# Designing a minibinder against a *Prosthecochloris* LptE family protein

This site asks a binder to handle several kinds of chemistry at once. A helical surface mixes acidic, basic and nonpolar side chains, while the neighboring loops offer backbone groups for hydrogen bonding alongside proline, valine and leucine. The problem is to pair the polar groups while covering the nonpolar ones.

The target is an LptE family protein from *Prosthecochloris*, possibly a single domain of it: MNRLAALPIMLCMLMLMQGCYSFHGGSVPAHITTVAVPLFEDRTGAGVSQLTVDFTEQLIRHIEARSRLQVGPNRDRTDAVVEAEMTSFTDESSQLSSETERALTNRITIVVHARFLDNTTRKPLFPRTSFTGFADYASGDFPGQQKAIDAAVDQITEDLFNRMISIW

The starting design is an 81-residue minibinder: WHHFQQLLKRLRRLLILKQQMKEQIKRNKKKLKKLKKKLKRKNSKKVKIQVIRVQKQIKQQKQIVIRLQIQITIIIIIIIN

The predicted pose of the binder on its target:
């Protein structure tokens, strides 16, 4: 048994194992292998433009981890493009104390609109669709506020990714 | 080995995001230039508010680019060490 012959066999087995982890992307048309994810636009007017980076990075992580699609930097040279914008960000009281009329909880609500375009057929894979995420936090709890924002971002990126790879 | 690959993937993502934010800043600077021309012609309160809003957004975007650059630098230092 030659040790030099075992190296190529081991590399083949590692490649096969890598392929198994990427098995989940069956609903996207087979001719689409690359996708561009332009940075989300901030259209909220709420001074939260930093969230656009968070949205974009998390969506790319979902795509690279949970599908066979590869994210390309150039929208003109990829098979598909997902275009998204954050259209609303609100942080409002959701529950008030009846004794003091102070807020007990606040609700973070974020709305993103996105569309998914097939560059190879020039048809939309899905039209401009709204995605909403929300979470409550205890009023005045600033670490809780950040967790609520993160939860809303996670809800939206999960829903958007699932819509991109939908079996429907 | 796997951890190193994950750092490289994150580095690539951050570089792409930095470039895309710079492109958004370019577009907003062009928009600002058009709005300032319109303000000179029309001198309306509505256009003045739009100018201020775009100026604020460009400032935010520049700060985000700096933050991304810091994150990129930290990852490069980790990789080299």
């Amino acid at each position: 048994m030659n040790r030099l012959a075992a190296l190529p066999i081991m590399l083949c087995m590692l490649m096969l194992m890598q392929g198994c982890y990427s098995f989940h992307g069956g609903s996207v048309p087979a001719h689409i292998t690359t996708v561009a994810v332009p940075l989300f636009e901030d259209r909220t007017g709420a001074g939260v433009s930093q969230l656009t980076v968070d949205f974009t990075e998390q969506l790319i992580r979902h795509i690279e981890a949970r599908s066979r699609l590869q994210v390309g930097p150039n929208r003109d040279r990829t098979d598909a493009v997902v275009e998204a914008e954050m259209t609303s960000f609100t942080d409002e009281s959701s529950q008030l104390s009846s004794e003091t009329e102070r807020a007990l909880t606040n609700r973070i609500t974020i709305v993103v609109h996105a569309r998914f375009l097939d560059n190879t057929t020039r048809k939309p894979l899905f039209p401009r669709t709204s995605f909403t995420g929300f979470a409550d936090y205890a009023s005045g709890d600033f670490p809780g506020q950040q967790k609520a924002i993160d939860a809303a971002v996670d809800q939206i990126t999960e829903d958007l990714f699932n819509r991109m790879i939908s079996i429907w | 080995w796997h951890h190193f690959q994950q750092l490289l993937k994150r580095l690539r993502r951050l570089l792409i995001l930095k470039q895309q934010m710079k492109e958004q800043i370019k577009r907003n600077k062009k928009k600002l230039k058009k709005l300032k021309k319109k303000l000179k012609r029309k001198n309306s309160k509505k256009v003045k508010i739009q100018v201020i809003r775009v100026q604020k957004q460009i400032k935010q975007q520049k700060q985000i680019v700096i933050r991304l650059q810091i994150q990129i630098t930290i990852i490069i230092i980790i990789i080299i060490n």

All structures and binding effects here come from computational prediction, and none is measured.

The binder's first helix runs along the target's helix around Glu57 and its loops around Leu39 and Pro73. Its second helix meets the target between Asp42 and Gln50. Each variant is made from, and compared with, the baseline, meaning the best design so far. Mutations always refer to the binder.

## Arg10Glu

Arg10, in the binder's first helix, forms a salt bridge with target Glu57, and this mutation reverses its charge. Predicted affinity decreases. Glu10 pairs with target Arg61 instead, but this apparently does not compensate, perhaps because it adds negative charge near Glu57.

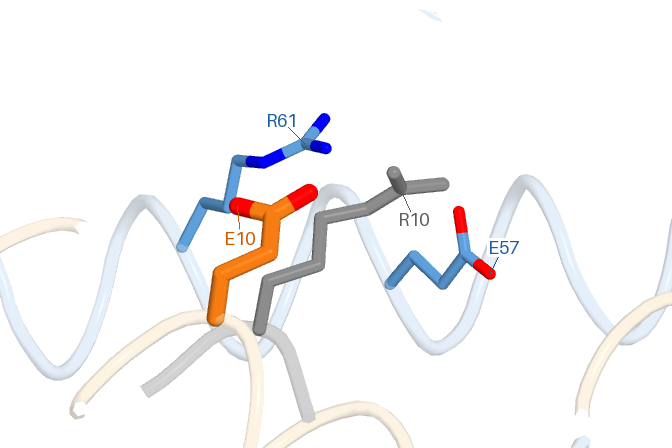
Arg10Glu beside target Glu57 and Arg61, with the old side chain gray, the new one orange and target residues blue. Here and below, any dashes link polar atoms that lie close in one sampled model; a bond that most other predictions lack is treated as absent in the text.

## Arg13Leu/Gln60Gly

Binder Arg13 lies against target Ile60 and Arg61 and forms a salt bridge with Glu64. On the second helix, binder Gln60 touches target Gly47 and hydrogen-bonds to Ser49.

The pair lowers predicted affinity. Leu13 contacts target Glu57 and Ile60 but cannot make the salt bridge, Gly60 has no lasting contact, and binder Arg10 now sits near the like-charged target Arg61. Glycine also tends to weaken helices, so either mutation could be responsible.

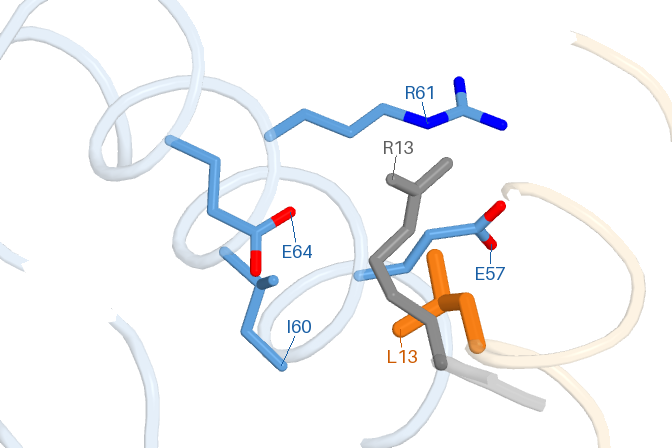
Arg13Leu with target Glu57, Ile60, Arg61 and Glu64.

## Gln20Asn/Ile64Val

Both side chains lose a carbon. Binder Gln20, in the first helix, rests on target Pro38 and Leu39 and hydrogen-bonds to the Leu39 backbone. Binder Ile64, in the second, covers target Ser49 and Gln50.

Predicted affinity drops sharply. The binder can no longer be placed reliably, so there are no new contacts to interpret, and the loss cannot be assigned to either mutation.

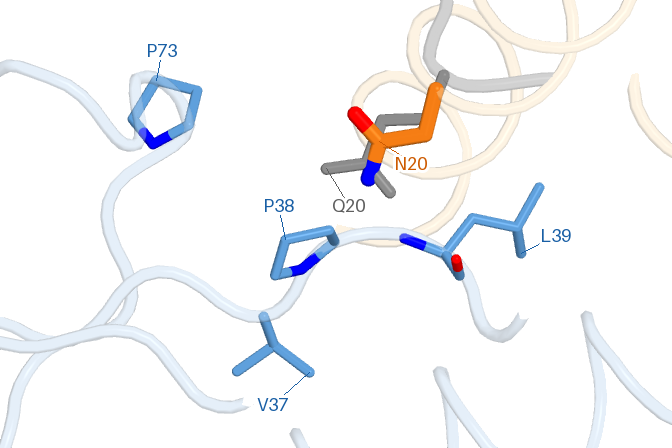
Gln20Asn, laid onto the earlier design's pose, near target Val37, Pro38, Leu39 and Pro73.

## Leu17Tyr/Gln24Met

In the binder's first helix, Leu17 sits against target Thr56 and Glu57. Gln24 touches target Leu39 and hydrogen-bonds to the backbone of Leu39 and Phe40.

This variant shows a decrease in predicted affinity. Tyr17 reaches further, adding target Leu39 and Val53, while Met24 lies against Leu39 and Glu41 without hydrogen bonds. Binder Arg12 also trades its bond to the target Val71 backbone for contact with Pro73. The added packing may not repay the lost hydrogen bonds.

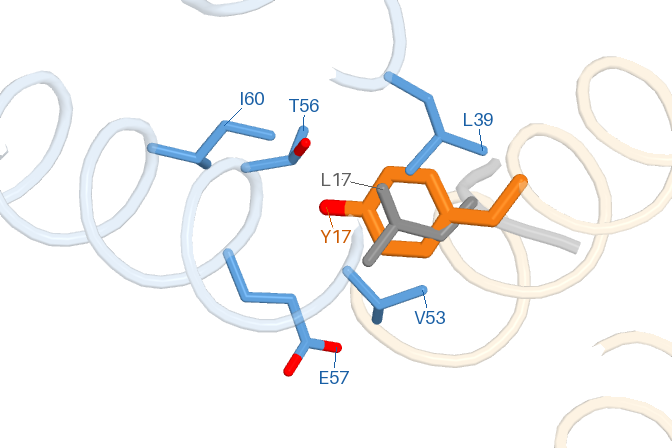
Leu17Tyr among target Leu39, Val53, Thr56, Glu57 and Ile60.

## Arg10Asn

A short, neutral amide replaces the arginine that pairs with target Glu57. Predicted affinity decreases. Asn10 holds no consistent contact, although binder Arg13 now touches Glu57. Both reversing and removing the charge are costly, which suggests that this salt bridge is valuable.

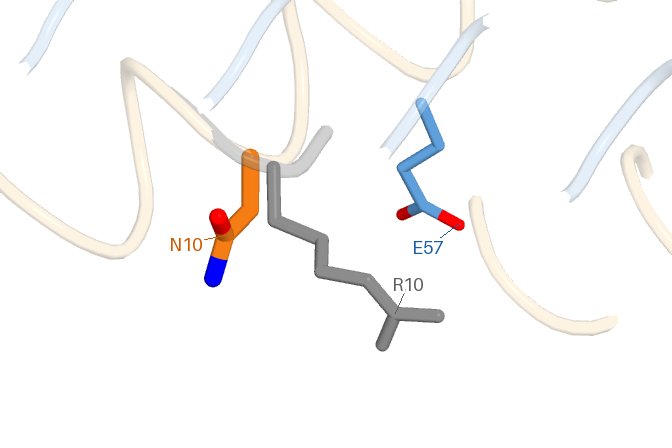
Arg10Asn near target Glu57.

## Ile16Trp/Gln20Asp

Binder Ile16, in the first helix, touches target Pro73. One turn along, Gln20 contacts target Pro38 and Leu39, including the backbone hydrogen bond.

Predicted affinity increases greatly, and this variant becomes the baseline. Trp16 spreads across target Val71, Gly72 and Pro73. Asp20 keeps both the packing and the hydrogen bond at Leu39, where a carboxylate could be a stronger acceptor for the backbone NH. Binder Gln24 gains contact with target Glu41, and Arg12 loses its bond to Val71. This variant alone cannot show which mutation matters more.

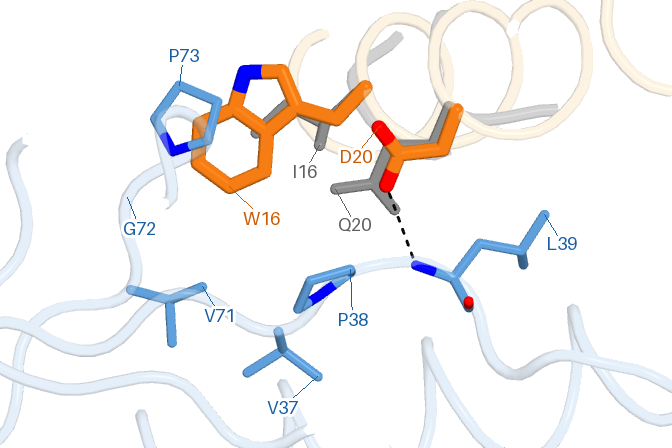
Ile16Trp and Gln20Asp with target Val37, Pro38, Leu39, Val71, Gly72 and Pro73.

## Ile49Lys/Arg53Ile

Neither of these residues in the binder's second helix makes lasting contact with the target. Predicted affinity is essentially unchanged, and the baseline stays. Lys49 remains out of contact and Ile53 only grazes target Gly45, so both probably lie too far out to matter.

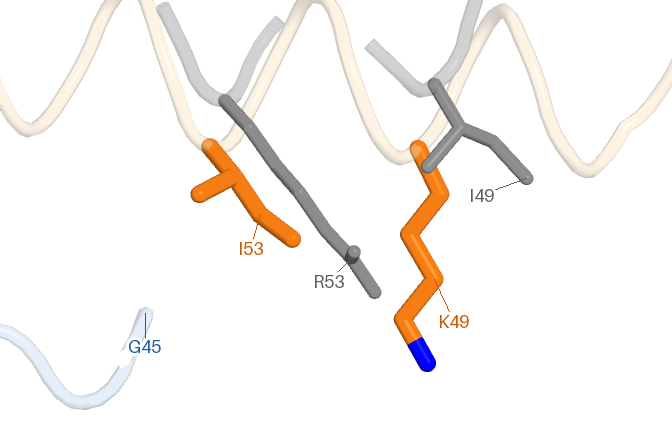
Ile49Lys and Arg53Ile near target Gly45.

## Asp20Val

Binder Asp20 touches target Leu39 and hydrogen-bonds to its backbone. Valine makes this position nonpolar and branched.

The result is a large decrease in predicted affinity, with no dependable binding arrangement. Valine's side chain cannot hydrogen-bond, so the likely cause is a backbone group left without its partner. Polarity may not be sufficient, however, since the variant containing Asn20 also loses its placement.

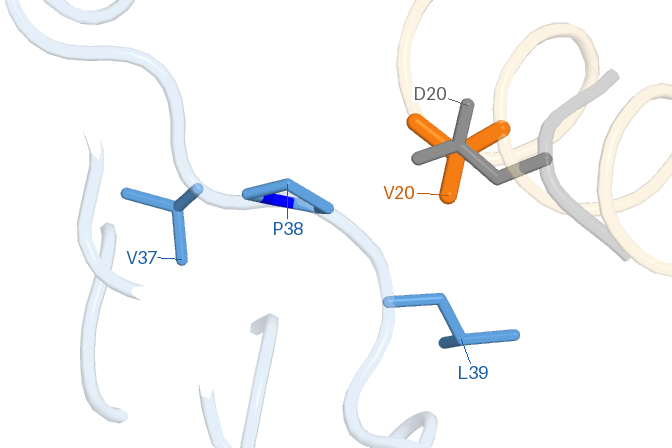
Asp20Val beside target Val37, Pro38 and Leu39.

## Phe4Leu

Phe4, near the start of the binder's first helix, has no persistent target contact. Predicted affinity holds about level, and the mutation is not kept. Leu4 is likewise off the interface, which probably explains the indifference.

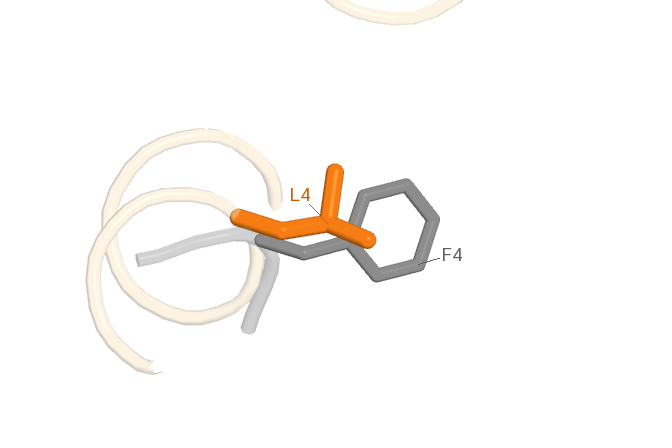
Phe4Leu, with no target residue close enough to be drawn.

## Gln24Met

This mutation now appears alone. In the baseline, binder Gln24 touches target Leu39 and Glu41 and hydrogen-bonds to the backbone of Leu39 and Phe40.

Predicted affinity falls. Met24 preserves the packing but loses the hydrogen bonds, pointing to the amide as the useful feature. Elsewhere, target Glu57 gains a salt bridge with binder Arg13 and loses contact with Leu17. Methionine could thus account for the Leu17Tyr/Gln24Met result, leaving tyrosine's own effect unresolved.

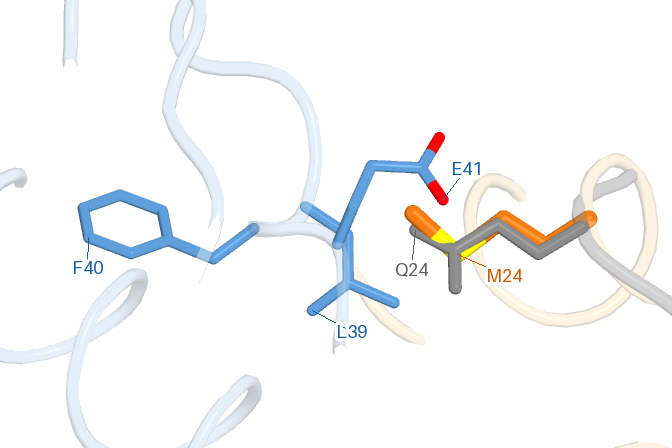
Gln24Met against target Leu39, Phe40 and Glu41.

## Trp16Gln

Binder Trp16 covers target Val71, Gly72 and Pro73, and glutamine removes its aromatic ring. There is little change in predicted affinity, so the baseline keeps tryptophan. Gln16 touches only Pro73, so the wider coverage seems dispensable. By inference, Asp20 supplies most of the gain from Ile16Trp/Gln20Asp.

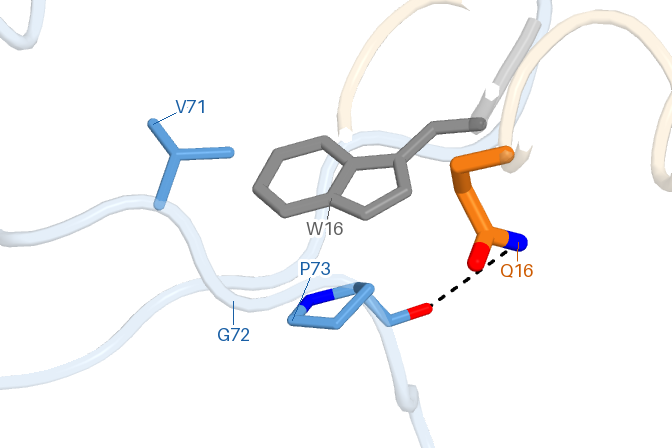
Trp16Gln beside target Val71, Gly72 and Pro73.

## Leu17Arg

Binder Leu17 contacts target Thr56 and Glu57, and arginine introduces a positive charge there. Predicted affinity decreases. Arg17 touches only Thr56 and makes no salt bridge with Glu57. Binder Lys9 gains one with target Glu64, while Gln24 loses its packing against Leu39. A long, charged side chain probably fits poorly among nonpolar neighbors.

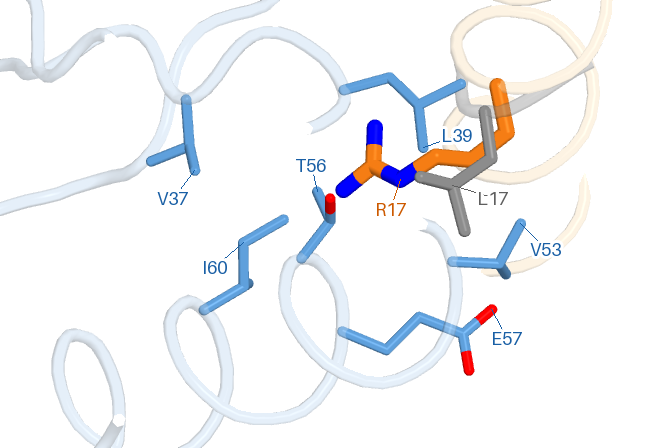
Leu17Arg among target Val37, Leu39, Val53, Thr56, Glu57 and Ile60.

## Gln60Val/Gln71Arg

Binder Gln60 touches target Gly47 and hydrogen-bonds to its backbone and to Ser49. Gln71, further along the second helix, has no stable contact.

Predicted affinity stays about the same, and neither mutation is carried forward. Val60 only brushes Ser49, but binder Arg71 forms a salt bridge with target Glu57, as Lys9 does with Glu64. These may offset the lost hydrogen bonds, or those bonds may contribute little.

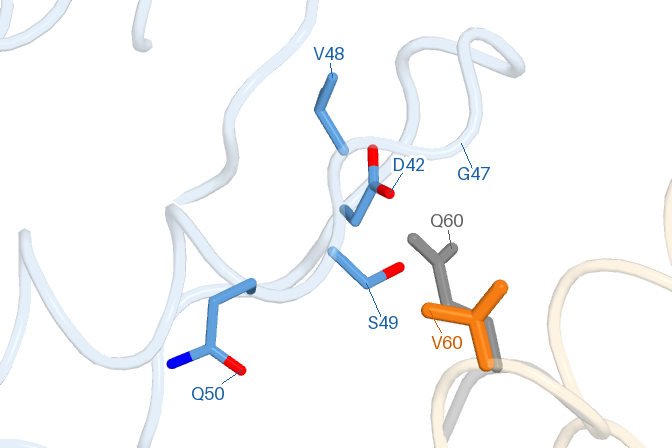
Gln60Val near target Asp42, Gly47, Val48, Ser49 and Gln50.

## Gln60Leu/Ile64Gln

These mutations swap polar and nonpolar character along the second helix. Binder Gln60 hydrogen-bonds to target Gly47 and Ser49, while Ile64 lies over Ser49 and Gln50.

A decrease in predicted affinity follows. Leu60 touches only Gly47 and Gln64 only Gln50, so both release Ser49. Because Val60 is tolerated alongside Arg71, losing Ile64 may be the costlier part, though no variant isolates it.

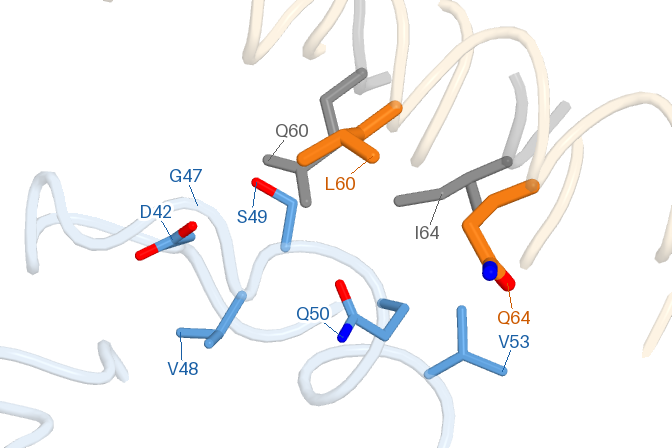
Gln60Leu and Ile64Gln near target Asp42, Gly47, Val48, Ser49, Gln50 and Val53.

## Leu17Ile

Binder Leu17, against target Thr56 and Glu57, is exchanged for an isomer that branches closer to the backbone. Predicted affinity increases, and this variant becomes the baseline. Ile17 keeps both contacts and adds target Val53, while binder Arg13 gains packing and a salt bridge with Glu57. With size unchanged, a better-fitting shape is the likely explanation.

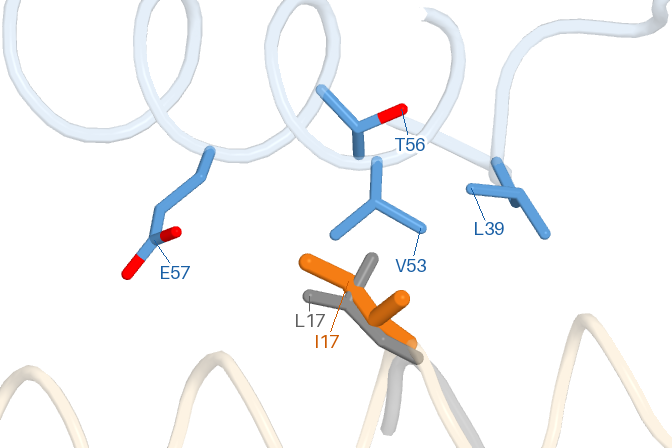
Leu17Ile against target Leu39, Val53, Thr56 and Glu57.

## The resulting design

The best design carries Ile16Trp/Leu17Ile/Gln20Asp: WHHFQQLLKRLRRLLWIKQDMKEQIKRNKKKLKKLKKKLKRKNSKKVKIQVIRVQKQIKQQKQIVIRLQIQITIIIIIIIN

Its predicted affinity is far higher than the starting design's, and its interface is modelled with confidence.

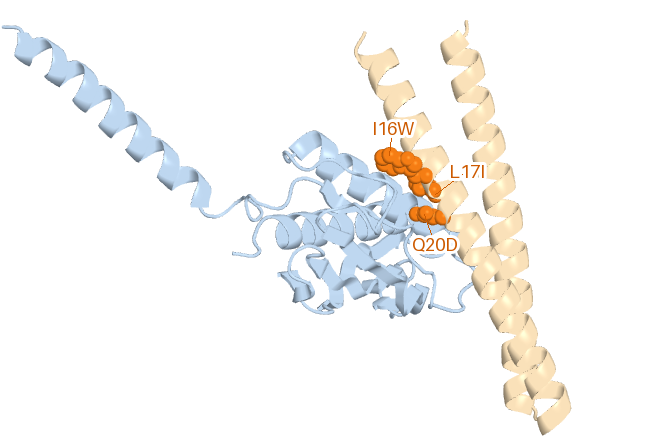
The whole final complex, with the target pale blue, the binder pale orange and side chains that differ from the start as orange spheres.

## What this target wants from a binder

The predictions favor polar partners for the backbone of the target's Leu39–Phe40 loop, with aspartate at binder position 20 and glutamine at 24. Valine at 20 and methionine at 24 are best avoided. Binder Met21 against target Leu39 and Arg27 paired with Glu41 flank these bonds but are untested.

Along the target helix, the predictions favor a compact nonpolar side chain at binder position 17, with isoleucine ahead of leucine and arginine behind both. Binder Arg10 is preferred over glutamate or asparagine opposite target Glu57. Arg13, which bridges to target Glu57 and Glu64, looks worth keeping, although it is changed only as part of a pair.

On the binder's second helix, Gln60 and Ile64 are reasonable choices over target Gly47, Ser49 and Gln50, again on evidence from paired mutations. Binder position 16 accepts tryptophan or glutamine, and positions 4, 49 and 53 appear to have little influence on predicted affinity.